The starting design is a 77-residue helical minibinder that rests its second and third helices, and the loop before them, against the barrel-sandwich domain-containing membrane fusion protein of an RND efflux pump from FCB group bacteria.

Target sequence: MSLLPKTTGALIRQVTPYTVHGQPYLQIHYSLVGAENEMREARLGTEAAYANIKDGDQVALYTLMNTVTKIEKVG

Starting binder: SYLLRFAKRVIRLRERFPGFFRNLKRVARRLLNIIRRRENGDEDDDDDEEDDITDEEIRILLQSILAQVLEFIRKLQ

Here is the predicted structure of the unmutated complex.
Amino acid sequence: MSLLPKTTGALIRQVTPYTVHGQPYLQIHYSLVGAENEMREARLGTEAAYANIKDGDQVALYTLMNTVTKIEKVG
Amino acid sequence: SYLLRFAKRVIRLRERFPGFFRNLKRVARRLLNIIRRRENGDEDDDDDEEDDITDEEIRILLQSILAQVLEFIRKLQ
Repeated sequence: MSLLPKTTGALIRQVTPYTVHGQPYLQIHYSLVGAENEMREARLGTEAAYANIKDGDQVALYTLMNTVTKIEKVG
Repeated sequence: SYLLRFAKRVIRLRERFPGFFRNLKRVARRLLNIIRRRENGDEDDDDDEEDDITDEEIRILLQSILAQVLEFIRKLQ
């Protein structure tokens, strides 16, 4: 909805590493807090997340122009 | 201006790490396209009703991109 920067709470459901031309990426499935029955997906370079991100983690999603650009662990 | 110079410097650093900034690169490219269209005098009513992003909002988004990149660079050191 808003294109401005925002932070949204989420639960990581699945993390699938992959590579493109030798560069590491993560395919991340997650659900937003308050909409736990809706599965969502984001793809980002490993630099935009944190080490050992895994299913079950509670995170903060940072979005710019409705694009997830960074994921940080909560707590 | 100062922010534009920072954005260009960030883009140059990104060229050295082509896989690191997938989504930041996409957002920055969308913003640069918007800026270029406005500077070329392509003014119509596109901005008025349905998807208004202001110059101030563009600046806020660029600052957020720069902050995320600088944080990553600091962690590399």

The binder's loop meets target Glu47, while binder Arg22 and Asn23 hydrogen-bond to the target's backbone. Both helices cover a hydrophobic patch at target Leu64 and Met65, and the third also reaches target Leu4, Pro5 and Lys70. All structures here are model-generated, and binding effects are predicted from them rather than measured. Residues belong to the binder unless marked as the target's.

Problem: What happens with tyrosine in place of Gly19, leucine in place of Asn23 and phenylalanine in place of Ile34?

Solution: Computed binding goes down sharply, and no reliable pose emerges. Gly19 and Ile34 only graze the target, whereas Asn23 hydrogen-bonds to it. That makes Asn23 a suspect, though this variant cannot separate the mutations.

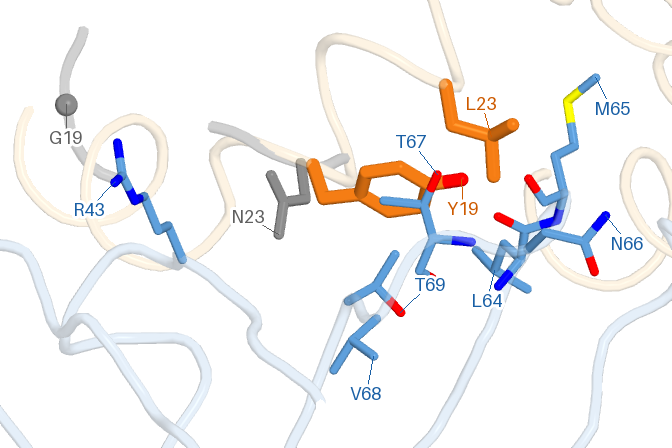
Leucine 23 and tyrosine 19 are overlaid on the earlier pose near target Arg43 and Val68, with old side chains gray, new ones orange and target residues blue. Throughout, dashed lines are the polar contacts of just the one model drawn; only those that persist from model to model count as bonds in the text.

Problem: How does methionine in place of Leu61 fare?

Solution: It is predicted to impair binding severely. From the third helix, Leu61 nestles among target Leu4, Pro5, Leu64 and Met65. Methionine is also hydrophobic yet yields no dependable pose, suggesting that leucine's branched shape matters.

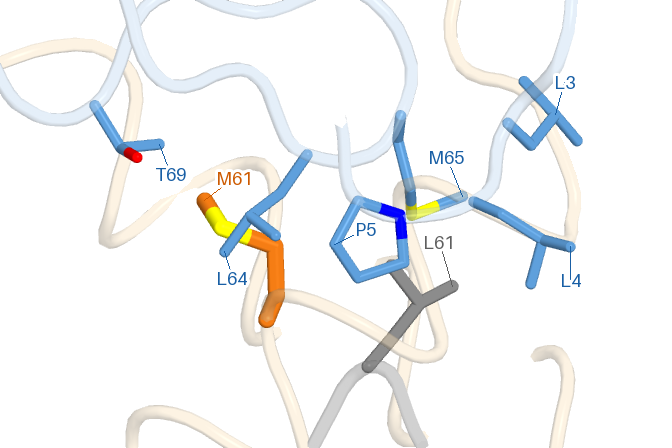
Methionine 61 is overlaid on the earlier pose near target Leu4, Pro5 and Leu64.

Problem: What about valine in place of Phe20, phenylalanine in place of Leu61 and tryptophan in place of Gln68?

Solution: Together they are predicted to diminish binding. The pose shifts, and Val20 adds a backbone hydrogen bond to target Glu47. Phe61 trades target Leu4 and Pro5 for target Leu3, while Trp68 leans on target Thr69 without glutamine's hydrogen bond. The larger rings may fit poorly, but neither is tested alone.

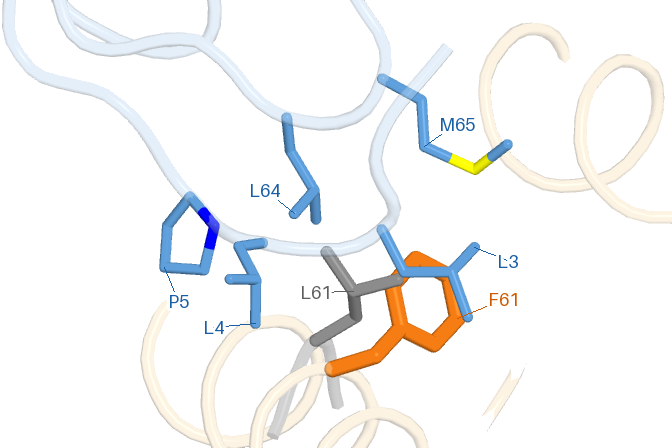
Phenylalanine 61 appears with target Leu3, Leu64 and Met65.

Problem: What does valine in place of Leu24 do?

Solution: Computed binding goes down. This second-helix position still touches target Thr69, but Ser64 swaps target Leu64 for target Pro5, and Gln68 leaves target Lys70. Shorter and less suited to helices, valine may alter how the helices settle.

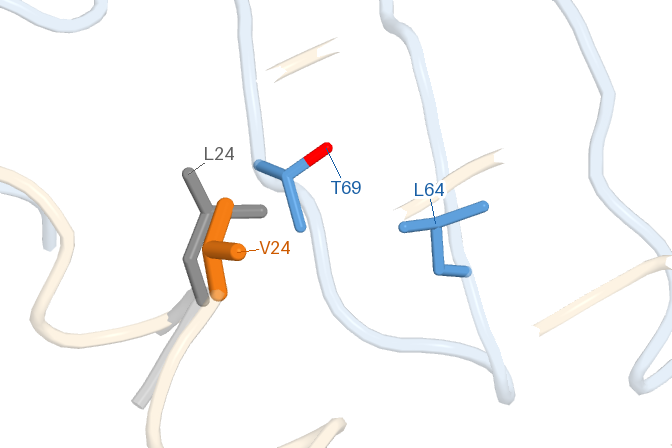
Valine 24 is shown with target Leu64 and Thr69.

Problem: How does leucine in place of Asn23 fare alone?

Solution: It is predicted to be very harmful, leaving no credible pose. Early in the second helix, Asn23 hydrogen-bonds to the backbone of target Arg43 and Val68. Leucine's side chain cannot do this, which probably explains the loss and could suffice to explain the first variant.

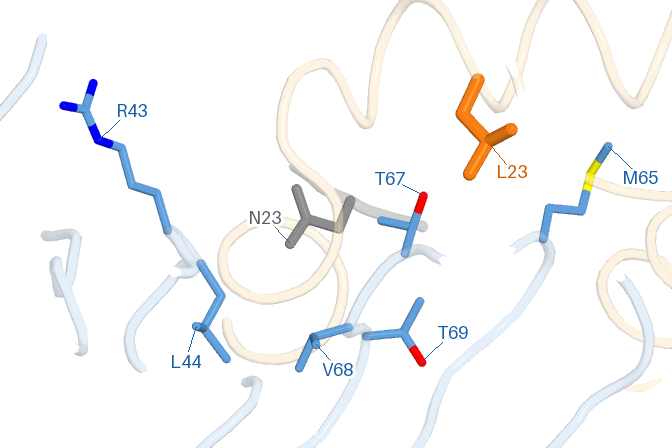
Leucine 23 is overlaid on the earlier pose near target Arg43 and Val68.

Problem: What follows from methionine in place of Ile53?

Solution: The mutation is predicted to impair binding. This loop position, previously without a lasting contact, now reaches target Leu3. However, Arg22 and Asn23 lose hydrogen bonds to target Arg43 and Val68, respectively, which may outweigh the contacts gained.

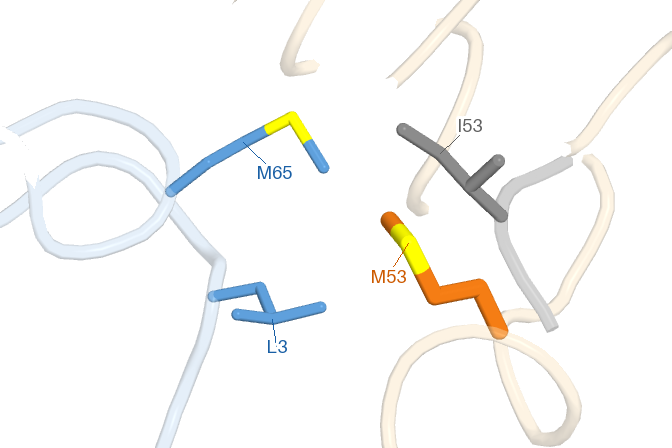
Methionine 53 appears with target Leu3 and Met65.

Problem: What results from proline in place of Gly19, leucine in place of Phe20 and isoleucine in place of Glu57?

Solution: Computed binding falls steeply, and the binder cannot be placed reliably. The mutations alter both the loop facing target Glu47 and the third helix beside target Leu4, so the cause could lie at either site.

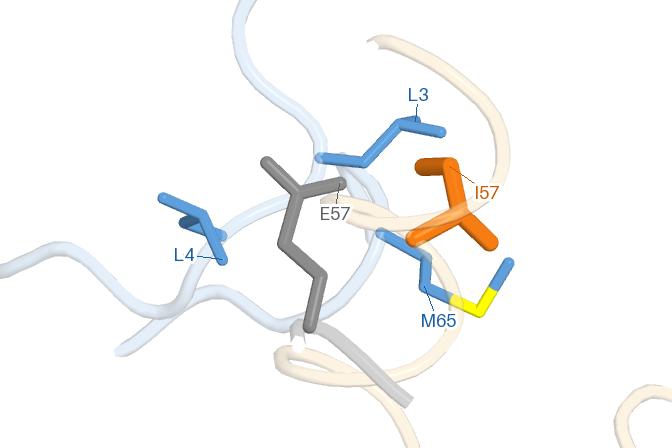
Isoleucine 57 is overlaid on the earlier pose near target Leu3 and Leu4.

Problem: What does glutamate in place of Phe21 do?

Solution: It is predicted to diminish binding greatly, with no trustworthy pose. The loop backbone at Phe21 hydrogen-bonds to target Glu47. Glutamate may repel that acidic residue or remove hydrophobic support for the loop.

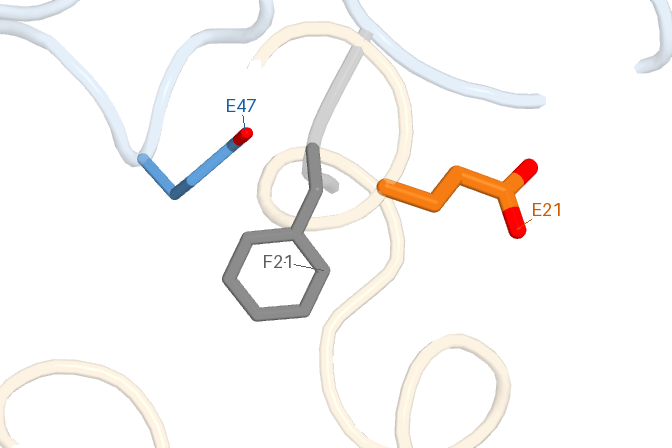
Glutamate 21 is overlaid on the earlier pose near target Glu47.

Problem: What about isoleucine in place of Glu57 by itself?

Solution: Computed binding drops sharply, and no convincing pose remains. Glu57 lies against target Leu4, which would seem to suit isoleucine, so this contact does not explain the result.

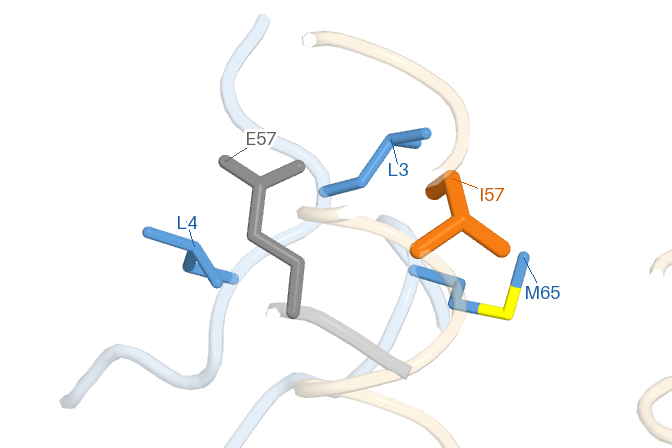
Isoleucine 57 is overlaid on the earlier pose near target Leu4 and Met65.

Problem: How does histidine in place of Phe20 fare?

Solution: It is predicted to improve binding, and this variant replaces the starting design as the running best. Histidine keeps a ring against target Glu47 and adds a hydrogen bond, plausibly suiting the carboxylate better than a nonpolar ring does. Lys75 also gains a hydrogen bond to that target residue's backbone. His20 is carried forward.

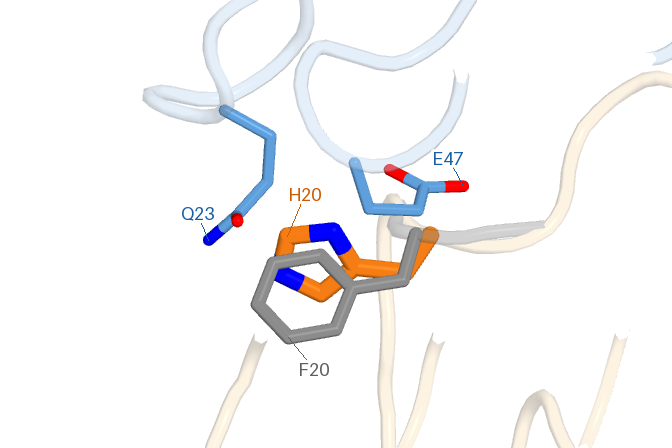
Histidine 20 is shown with target Gln23 and Glu47.

Problem: What happens with tryptophan in place of Phe21?

Solution: The mutation is predicted to be very harmful. Position 21 loses its hold on target Glu47, His20 exchanges its hydrogen bond there for a backbone one, and Arg22 loses its bond to target Arg43. The larger ring may distort the loop.

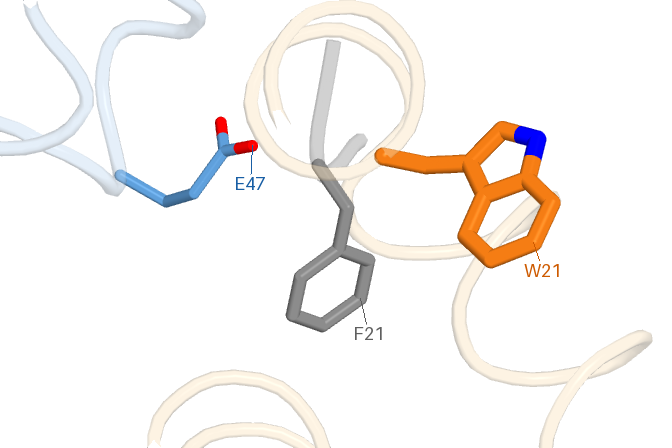
Tryptophan 21 appears with target Glu47.

Problem: What follows from leucine in place of Arg22, tyrosine in place of Leu31 and glutamine in place of Glu71?

Solution: Computed binding goes far down, leaving the pose uncertain. In the running best, Arg22 engages target Tyr25 and Arg43, Leu31 touches target Met65, and Glu71 forms a salt bridge with target Lys70. Disturbing any of these could contribute.

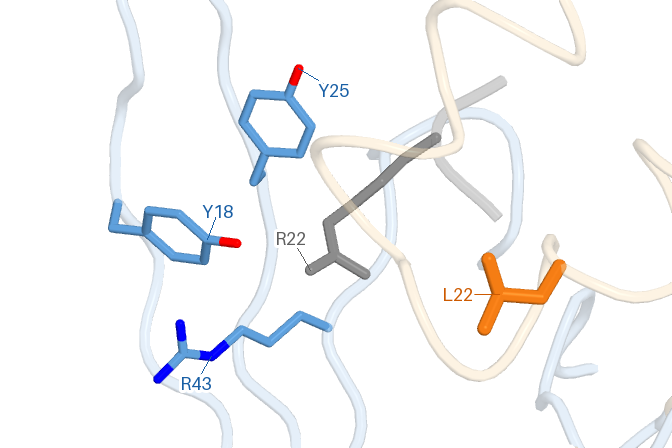
Leucine 22 is overlaid on the earlier pose near target Tyr25 and Arg43.

Problem: What does leucine in place of Phe21 do?

Solution: It is predicted to be harmless but brings no gain, so Phe21 stays. The backbone hydrogen bond to target Glu47 survives. Considered alongside glutamate and tryptophan, leucine suggests that this position needs a hydrophobic side chain of moderate size.

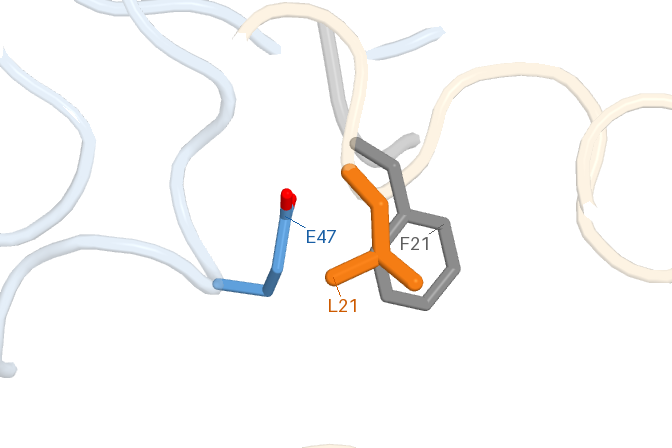
Leucine 21 is shown with target Glu47.

Problem: What results from methionine in place of Phe21, proline in place of Val27 and arginine in place of Leu61?

Solution: The combination is predicted to impair binding severely, with no reliable pose. Val27 and Leu61 both cover target Leu64 and Met65. Proline may break the second helix and arginine may push charge into that patch, though neither effect is isolated.

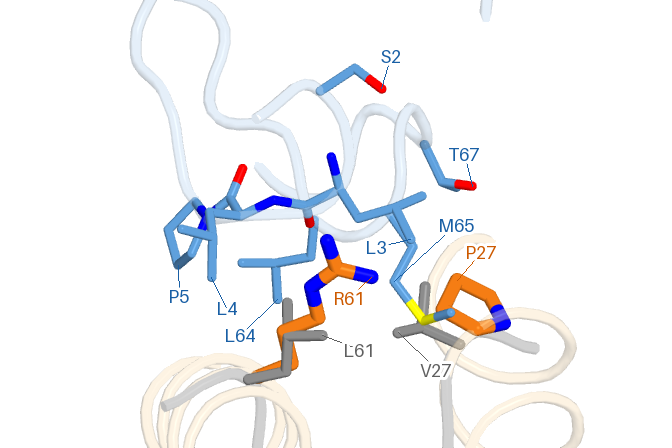
Arginine 61 and proline 27 are overlaid on the earlier pose near target Leu64 and Met65.

Problem: How does glutamine in place of Ser64 fare?

Solution: Computed binding is essentially unchanged, and the running best keeps serine. The longer side chain retains target Leu64 and also reaches target Pro5, so this third-helix site seems to have spare room, with little reward for filling it.

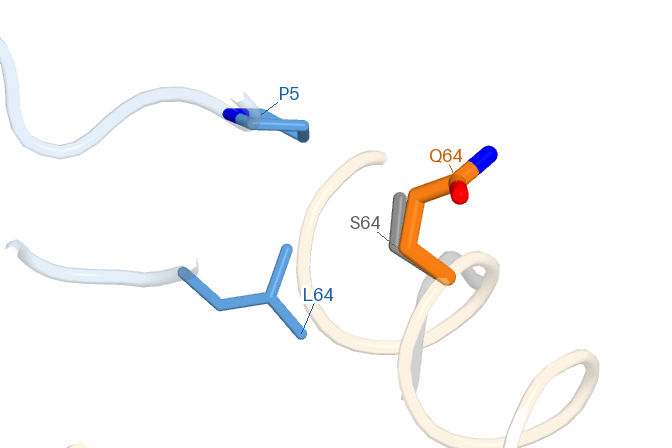
Glutamine 64 appears with target Pro5 and Leu64.

Problem: What about methionine in place of Leu24, leucine in place of Glu50 and asparagine in place of Phe72?

Solution: They are predicted to diminish binding greatly. Met24 gains target Leu64 while Leu61 loses it, loop position 50 moves from target Met65 to target Leu3, and Asn72 keeps target Glu47 but loses target Ala48 and Lys70. Disturbed hydrophobic packing is a possible cause, but no single mutation can be blamed.

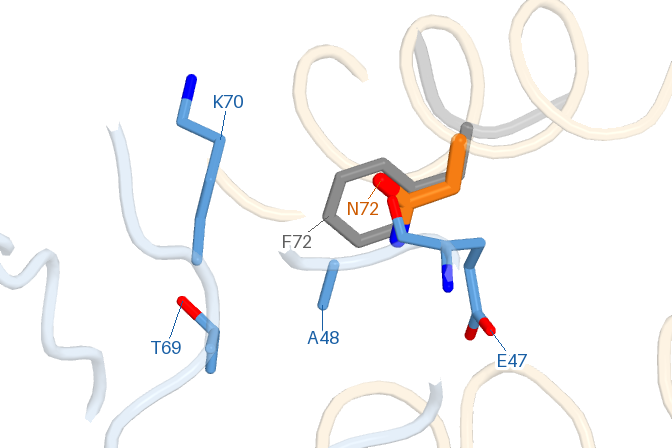
Asparagine 72 is shown with target Glu47, Ala48 and Lys70.

Problem: What happens with isoleucine in place of Glu57 and glutamate in place of both Leu61 and Gln68?

Solution: Computed binding plunges, and no dependable pose appears. Ile57 is already predicted to be harmful alone. Putting charge at the hydrophobic patch and altering the hydrogen-bond partner of target Thr69 may add to the cost.

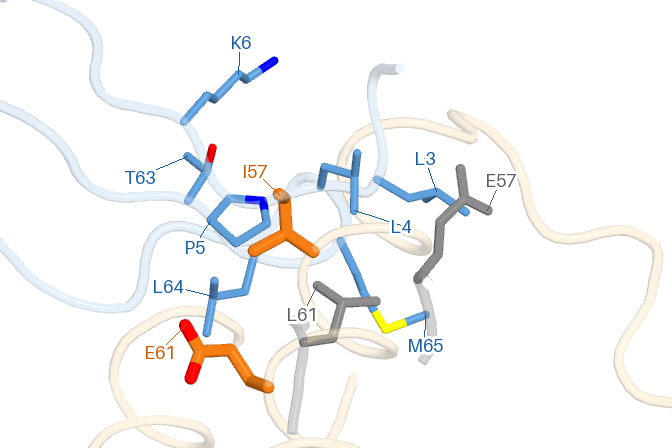
Glutamate 61 and isoleucine 57 are overlaid on the earlier pose near target Leu4, Pro5 and Leu64.

Problem: What follows from isoleucine in place of Arg14, valine in place of Ile65 and glutamine in place of Phe72?

Solution: This variant is predicted to boost binding greatly and becomes the running best. Before and after, position 14 in the first helix has no lasting target contact, and position 65 only brushes target Leu64. Gln72 keeps target Glu47 and Ala48 but leaves target Lys70, while Phe21 and Lys75 now press against target Glu47. A polar amide may suit this acidic neighborhood, but the credit cannot be divided among the mutations.

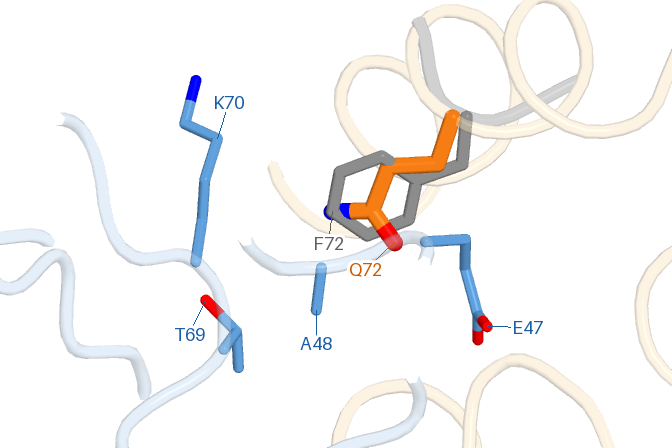
Glutamine 72 appears with target Glu47, Ala48 and Lys70.

That variant is the overall best, carrying Ile14, His20, Val65 and Gln72, with predicted binding far above the starting design's.

Final binder: SYLLRFAKRVIRLIERFPGHFRNLKRVARRLLNIIRRRENGDEDDDDDEEDDITDEEIRILLQSVLAQVLEQIRKLQ

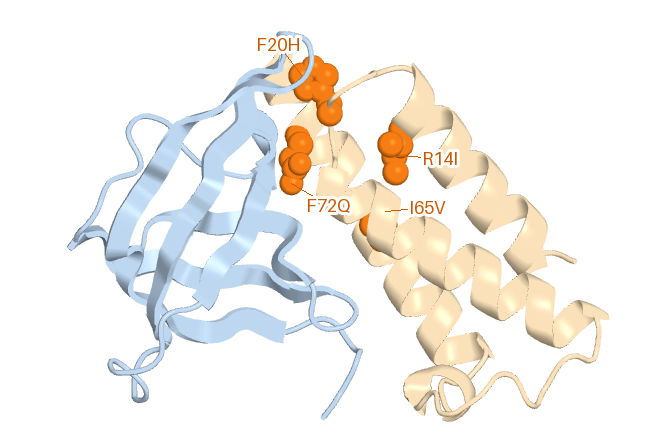
The final complex shows the target in pale blue, the binder in pale orange and the mutated side chains as orange spheres.

Against this target, the predictions favor polar partners around target Glu47: histidine at 20, Lys75 and perhaps glutamine at 72, which is tested only alongside Ile14 and Val65. They favor phenylalanine or leucine at 21, asparagine at 23 to bond with the target's backbone, leucine at 24 and 61 for close packing, and glutamate over isoleucine at 57. The best design also retains Val27 and Leu31 on the hydrophobic patch, along with the polar links of Arg22, Gln68 and Glu71, though none of these is mutated alone. The predictions argue against acidic or oversized side chains at 21, removing the amide at 23, reshaping Leu61, and gaining peripheral contacts at the expense of hydrogen bonds to the target's backbone.